Target, a pyridoxamine 5'-phosphate oxidase N-terminal domain-containing protein from Bacillota: MNPVSLKQIMSLVEEAGTIIVSSTDENGYPNTKQMFKKVHEGLTKFWFSTNTSSIRTRQFLANSKACLYFAGKNNGLMLIGEMKVCRDSESRAMIWTEGDEKYYPLGVDDPDYCVFEFNSISGNYYFNLEKHLFTIAELNKVDKE

Starting design, a 66-residue minibinder: QVLSEEEEERAAELLKRLKAAKRENAEADGIEDPDEIAASFEYTERDLAGFTEEERDLLFDFLLFV

Predicted starting complex, target first:
Amino acid sequence: MNPVSLKQIMSLVEEAGTIIVSSTDENGYPNTKQMFKKVHEGLTKFWFSTNTSSIRTRQFLANSKACLYFAGKNNGLMLIGEMKVCRDSESRAMIWTEGDEKYYPLGVDDPDYCVFEFNSISGNYYFNLEKHLFTIAELNKVDKE
Amino acid sequence: QVLSEEEEERAAELLKRLKAAKRENAEADGIEDPDEIAASFEYTERDLAGFTEEERDLLFDFLLFV
């Protein structure tokens, strides 16, 4: 991927406050929901927090295949990957942010507080009537050269 | 829809009230674990009965991306 496209992708990702998240329901149909972005590591990992009782939690436990979409004014980024439902105390503590008690009144141990970890595999960047396909493995090799 | 800090604080207090109403409704229905029901984010019209249209709209905006 050329440096200009990577800069545009990182700008789009860093500026996103919410991400469109895709999951698969019990009948095999895609479902989508806009969710707050908590933190991310480059394009490799993205974290979310939500309700343990949510339909997305049940869907990702049954089928971890996921898609993230970042909609820009003149561009878009799709990431393909796997969503891991993380309920362990370490994940909850790592992602817990000041102010989250407004959503989870019982605190970091609120039983309805749950963390999602998205692990990217590949992506497609749409800009200027073109698409730019890439894998995360390819991006990591370029960074090490 | 970006909420102000004041709106978020008000919505958080409304959410506590809503979870309490849901717990009370579960107890009235004889549910054995009303605290587990109160932790759910799915709310019925009965749970929302004590909330104005403005309060419901604020709760919706607050929870939309959770």

The starting site had two main parts. Binder helices 1 and 4 lay against the target's helical Lys102 and Tyr103 and the nearby loop residue Pro105. The binder's C-terminal end reached onto target strands carrying Thr18, Lys33 through Phe36, and Thr50. All structures and outcomes here were computational predictions, not experimental measurements.

## Mutant 1: F65Q

F65Q ranked far worse than the starting design. In the binder's tail, Phe65 had rested against target Thr18, Gln34, Met35 and Phe36, with a backbone hydrogen bond to Phe36. The mutant could not be placed reliably, suggesting that a flexible, polar amide was a poor substitute for the ring on this partly nonpolar surface.

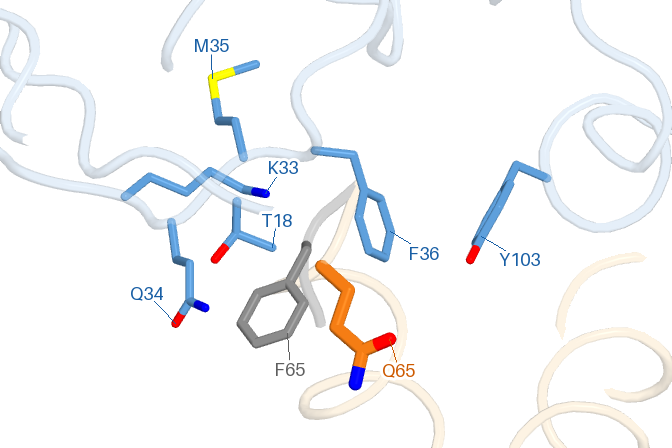
F65Q beside target Thr18, Gln34, Met35 and Phe36, with the old side chain gray, the new one orange and target residues blue. These views use one predicted model apiece and draw its polar contacts as dashes; only those that persist from model to model count as bonds in the text.

## Mutant 2: E9Q

E9Q was predicted to be tolerated, without gain, and was not kept. Glu9 in binder helix 1 had only grazed target Lys102, and Gln9 made no lasting contact, so this charge probably contributed little.

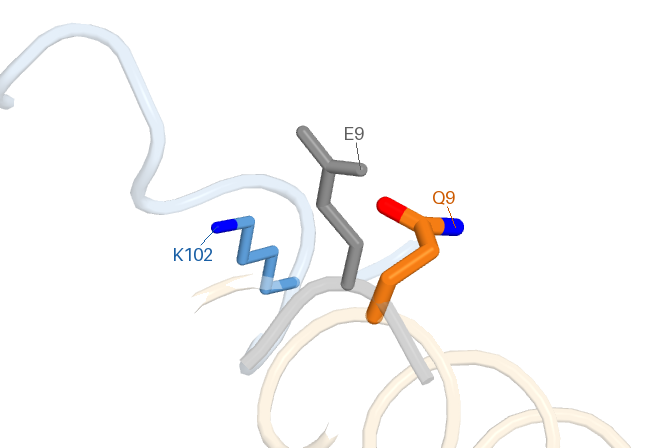
E9Q near target Lys102.

## Mutant 3: A12G

A12G ranked level with the starting design, which remained the incumbent. Losing the methyl group in binder helix 1 reduced the packing against target Lys102 to a glancing touch. Elsewhere, the backbone of binder Phe41 gained a hydrogen bond to target Ser53, possibly offsetting the loss.

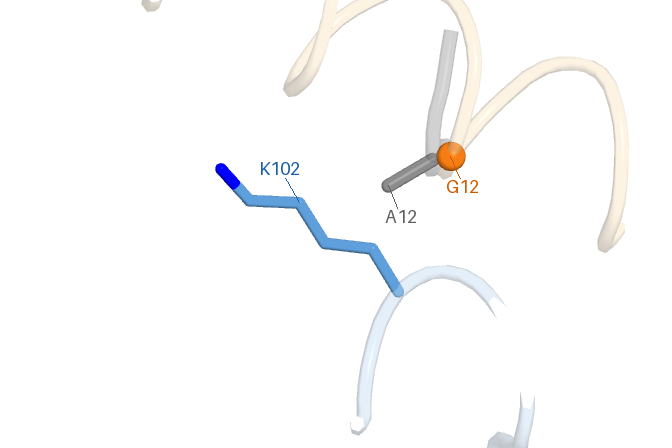
A12G beside target Lys102.

## Mutant 4: F62Y

The calculation disfavored F62Y. Phe62 in binder helix 4 had nestled against target Lys102 and Tyr103, whereas the mutant had no dependable binding geometry. The added hydroxyl may have lacked room or a hydrogen-bonding partner.

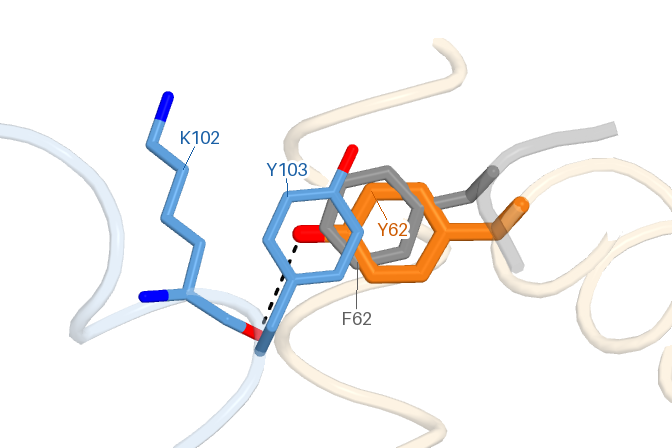
F62Y with target Lys102 and Tyr103.

## Mutant 5: A39P

A39P made no appreciable difference in silico and was set aside. Alanine and proline at this position in binder helix 2 both just brushed target Ser53, consistent with a peripheral role.

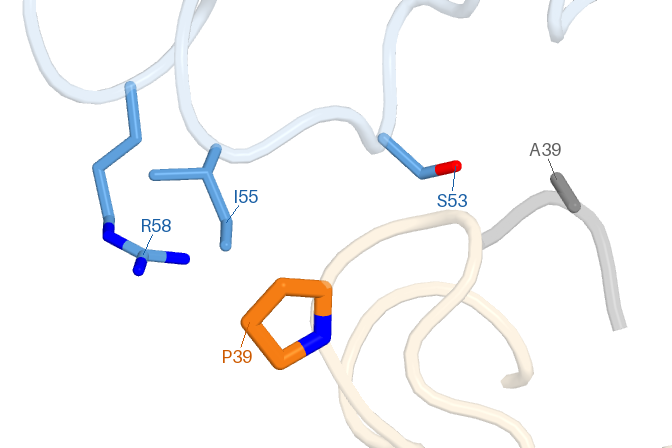
A39P near target Ser53, Ile55 and Arg58, with the old binder overlaid on the new pose.

## Mutant 6: A12N

A12N underperformed the incumbent in silico. Binder Ala12 had fitted against target Lys102, but with asparagine the binder's placement became uncertain. Since glycine had been tolerated, added bulk or polarity seemed a likelier cause than the loss of alanine itself.

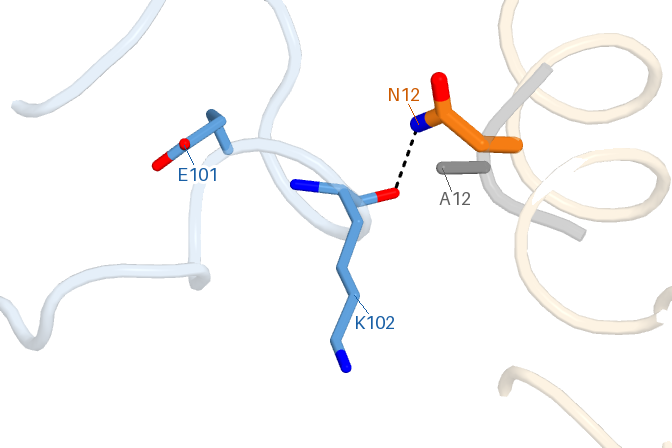
A12N beside target Glu101 and Lys102.

## Mutant 7: V66K

V66K was neutral in the calculation and was not carried forward. The binder's last residue kept its backbone hydrogen bonds to target Lys33 and Thr50 and its packing against Phe36 and Tyr103. Lysine also reached target Tyr104 and hydrogen-bonded to Ser49, and further contacts appeared elsewhere. However, its positive charge lay near target Lys38, and repulsion may have cancelled the gains.

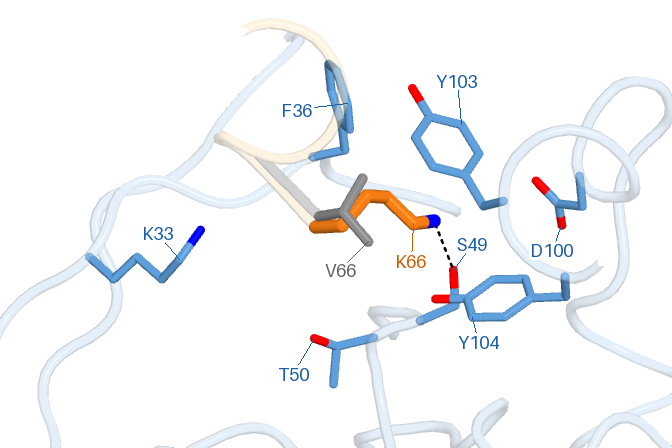
V66K among target Lys33, Phe36, Ser49, Thr50, Tyr103 and Tyr104.

## Mutant 8: F65G

F65G was expected to reduce affinity. Glycine left the binder's tail with no side chain to cover target Thr18 and Gln34 through Phe36, and no trustworthy pose emerged. Glycine can still form backbone hydrogen bonds, which again pointed to the ring as important.

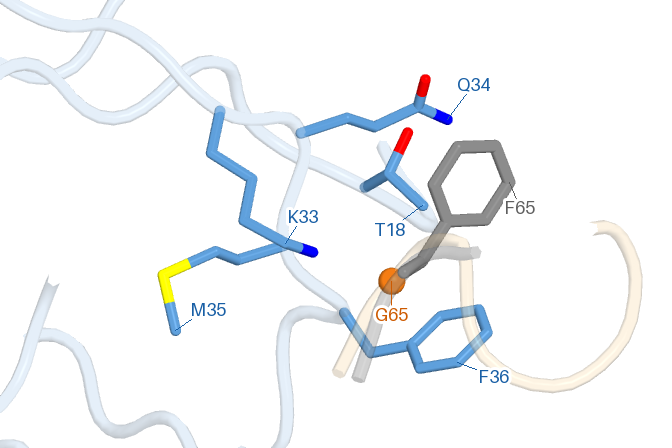
F65G with target Thr18 and Lys33 through Phe36.

## Mutant 9: E8L

E8L ranked worse than the incumbent. Glu8 in binder helix 1 had formed a salt bridge with target Lys102, which uncharged leucine cannot make. That loss may explain why the mutant found no well-defined position on the target.

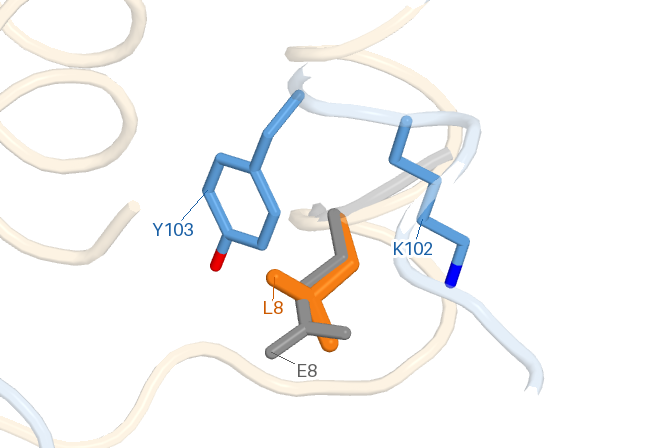
E8L near target Lys102 and Tyr103, with the mutant overlaid on the earlier design's pose.

## Mutant 10: F41P

F41P outperformed the starting design by a wide margin in silico and became the incumbent. In a binder loop, Phe41 had merely skimmed target Ser53, and Pro41 touched Ser53 and Arg58 just as lightly. Its neighbor, binder Glu42, gained packing against target Ser53. Proline restricts the backbone, so the benefit may have come from shaping the loop.

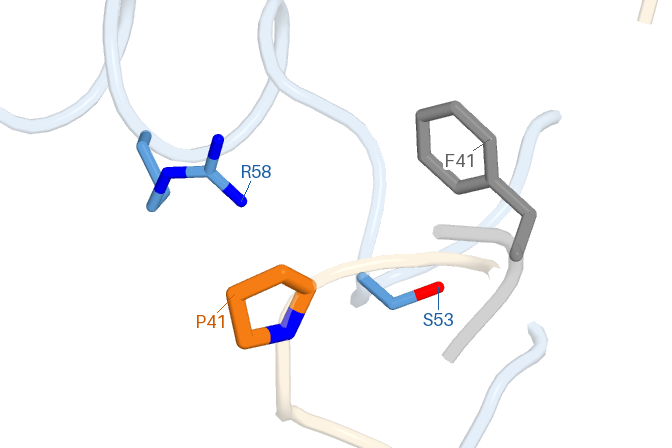
F41P near target Ser53 and Arg58, with the old binder overlaid on the new pose.

## Mutant 11: A38P

Added to F41P, A38P was disfavored by the calculation. Ala38 in binder helix 2 had sat against target Pro111 and Asp112, while Pro38 only grazed target Arg58. Contacts shifted widely: binder Ile37 gained a backbone hydrogen bond to target Arg58, but binder Glu42 and Lys19 lost their packing against target Ser53 and Pro105, respectively. Proline, lacking a backbone NH, may have distorted this part of the helix.

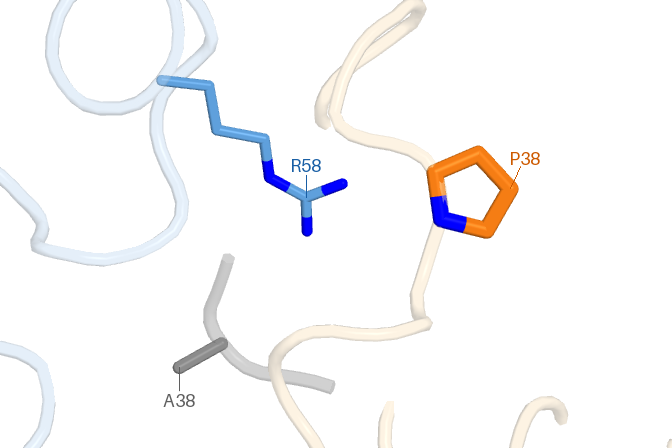
A38P near target Arg58, with the old binder overlaid on the new pose.

## Mutant 12: K16H

K16H was expected to enhance affinity greatly, making F41P+K16H the incumbent. Lys16 in binder helix 1 had leaned on target Pro105. His16 kept that contact, packed against target Lys102 and hydrogen-bonded to the backbone of target Glu101. Binder Lys19 also gained hydrogen bonds to target Asn51 and the Tyr103 backbone, and binder Lys22 gained one to target Ser53.

In exchange, binder Ala38 left target Pro111 and Asp112, and binder Val66 lost its bond to target Thr50. A compact, mostly neutral ring able to hydrogen-bond plausibly suited the surroundings of target Lys102 better than another positive charge.

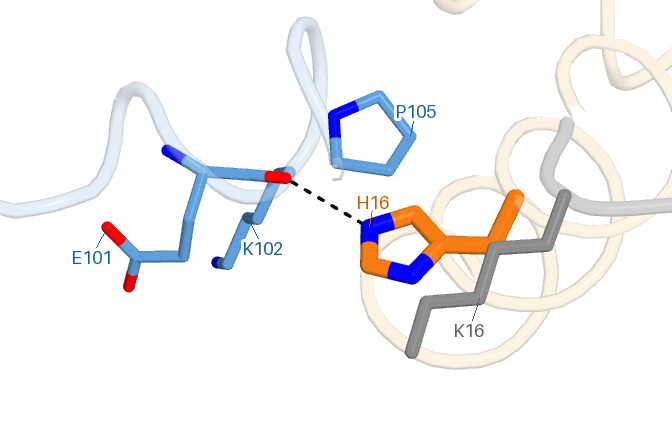
K16H with target Glu101, Lys102 and Pro105.

## Mutant 13: A12E

A12E was predicted to be severely damaging. Binder Glu12 still lay against target Lys102 but formed no salt bridge, despite the opposite charges. The newly gained hydrogen bonds of binder His16 and Lys19 disappeared. Together with the glycine and asparagine results, this suggested that helix 1 needed a small residue here to seat properly.

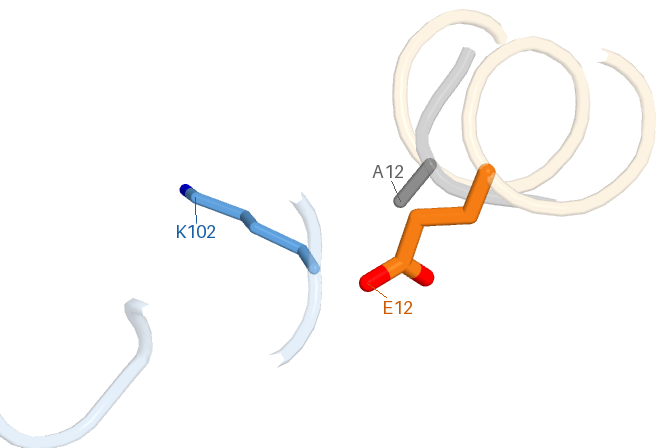
A12E beside target Lys102.

## Mutant 14: E42Y

The calculation strongly disfavored E42Y. From its binder loop, Glu42 had hydrogen-bonded to target Asn51 and fitted against Asn51, Ser53 and Ser54. Tyr42 retained only the packing against Asn51, and binder His16 and Lys19 again lost their hydrogen bonds. This polar patch probably suited a carboxylate better than a bulky ring.

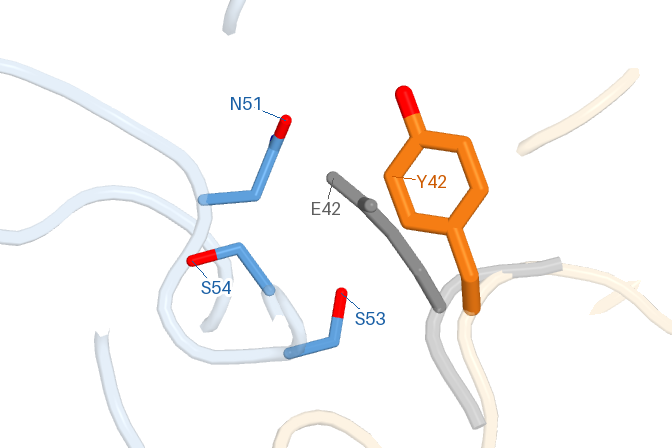
E42Y with target Asn51, Ser53 and Ser54.

## Mutant 15: F65W

F65W ranked far below the incumbent. Binder Trp65 covered the same target residues as phenylalanine and preserved the backbone hydrogen bond with target Phe36, so the contacts did not explain the drop. The larger indole may simply have matched the surface less well.

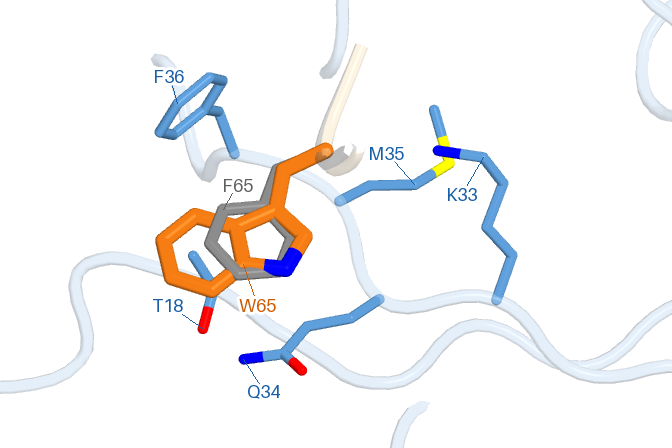
F65W with target Thr18 and Lys33 through Phe36.

## Mutant 16: F62V

F62V underperformed heavily in silico. Where binder Phe62 had spanned target Lys102 and Tyr103, valine scarcely reached Tyr103. Binder Leu15 picked up contact with target Lys102, but binder His16 lost its bond to target Glu101. Given the tyrosine result, the position appeared to need both the reach and the nonpolar tip of phenylalanine.

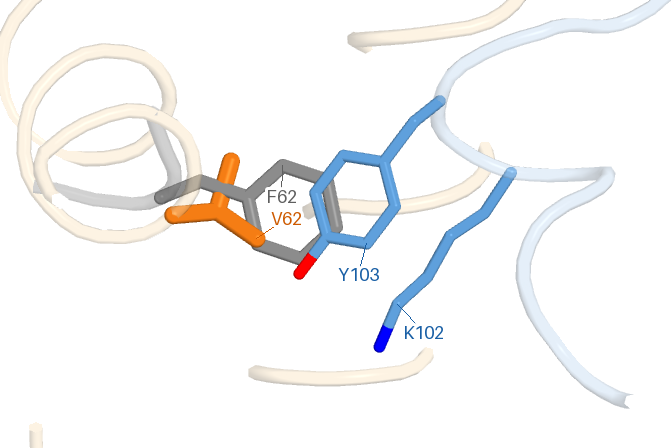
F62V with target Lys102 and Tyr103.

## Final design

The best design was F41P+K16H, which ranked far better than the start and had a confidently predicted interface.

Final sequence: QVLSEEEEERAAELLHRLKAAKRENAEADGIEDPDEIAASPEYTERDLAGFTEEERDLLFDFLLFV

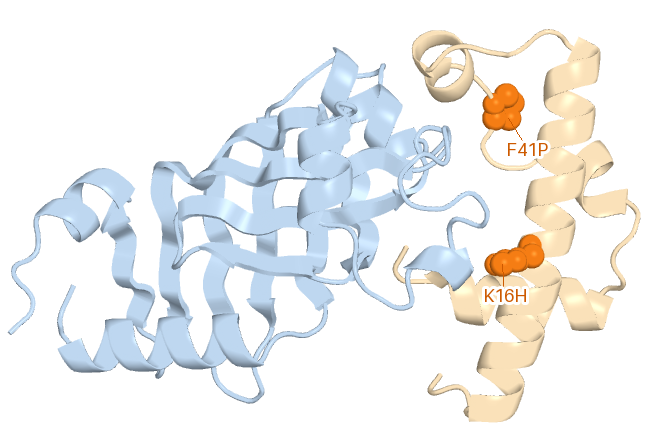
The final complex, with the target pale blue, the binder pale orange and the side chains changed by F41P+K16H as orange spheres.

## What the target wants

The predictions favored phenylalanine at two binder positions: 65 on the target strands around Met35 and Phe36, and 62 against target Lys102 and Tyr103. Every replacement tried ranked worse, even aromatic ones.

Along binder helix 1, they favored a small residue at 12 and histidine at 16, bonded to the target Glu101 backbone, with binder Lys19 and Lys22 forming hydrogen bonds nearby and salt bridges to target Asp112. Glutamate was preferred to leucine at 8 in the starting design, although its salt bridge was absent from the final interface. In the binder loop facing target Asn51 through Ser54, they favored proline at 41 and glutamate at 42.

Other changes to avoid, by these calculations, were larger polar residues at 12, tyrosine at 42 and proline at 38. Binder positions 9, 39 and 66 each tolerated the one mutation tried, and V66K showed that extra contacts need not raise predicted affinity.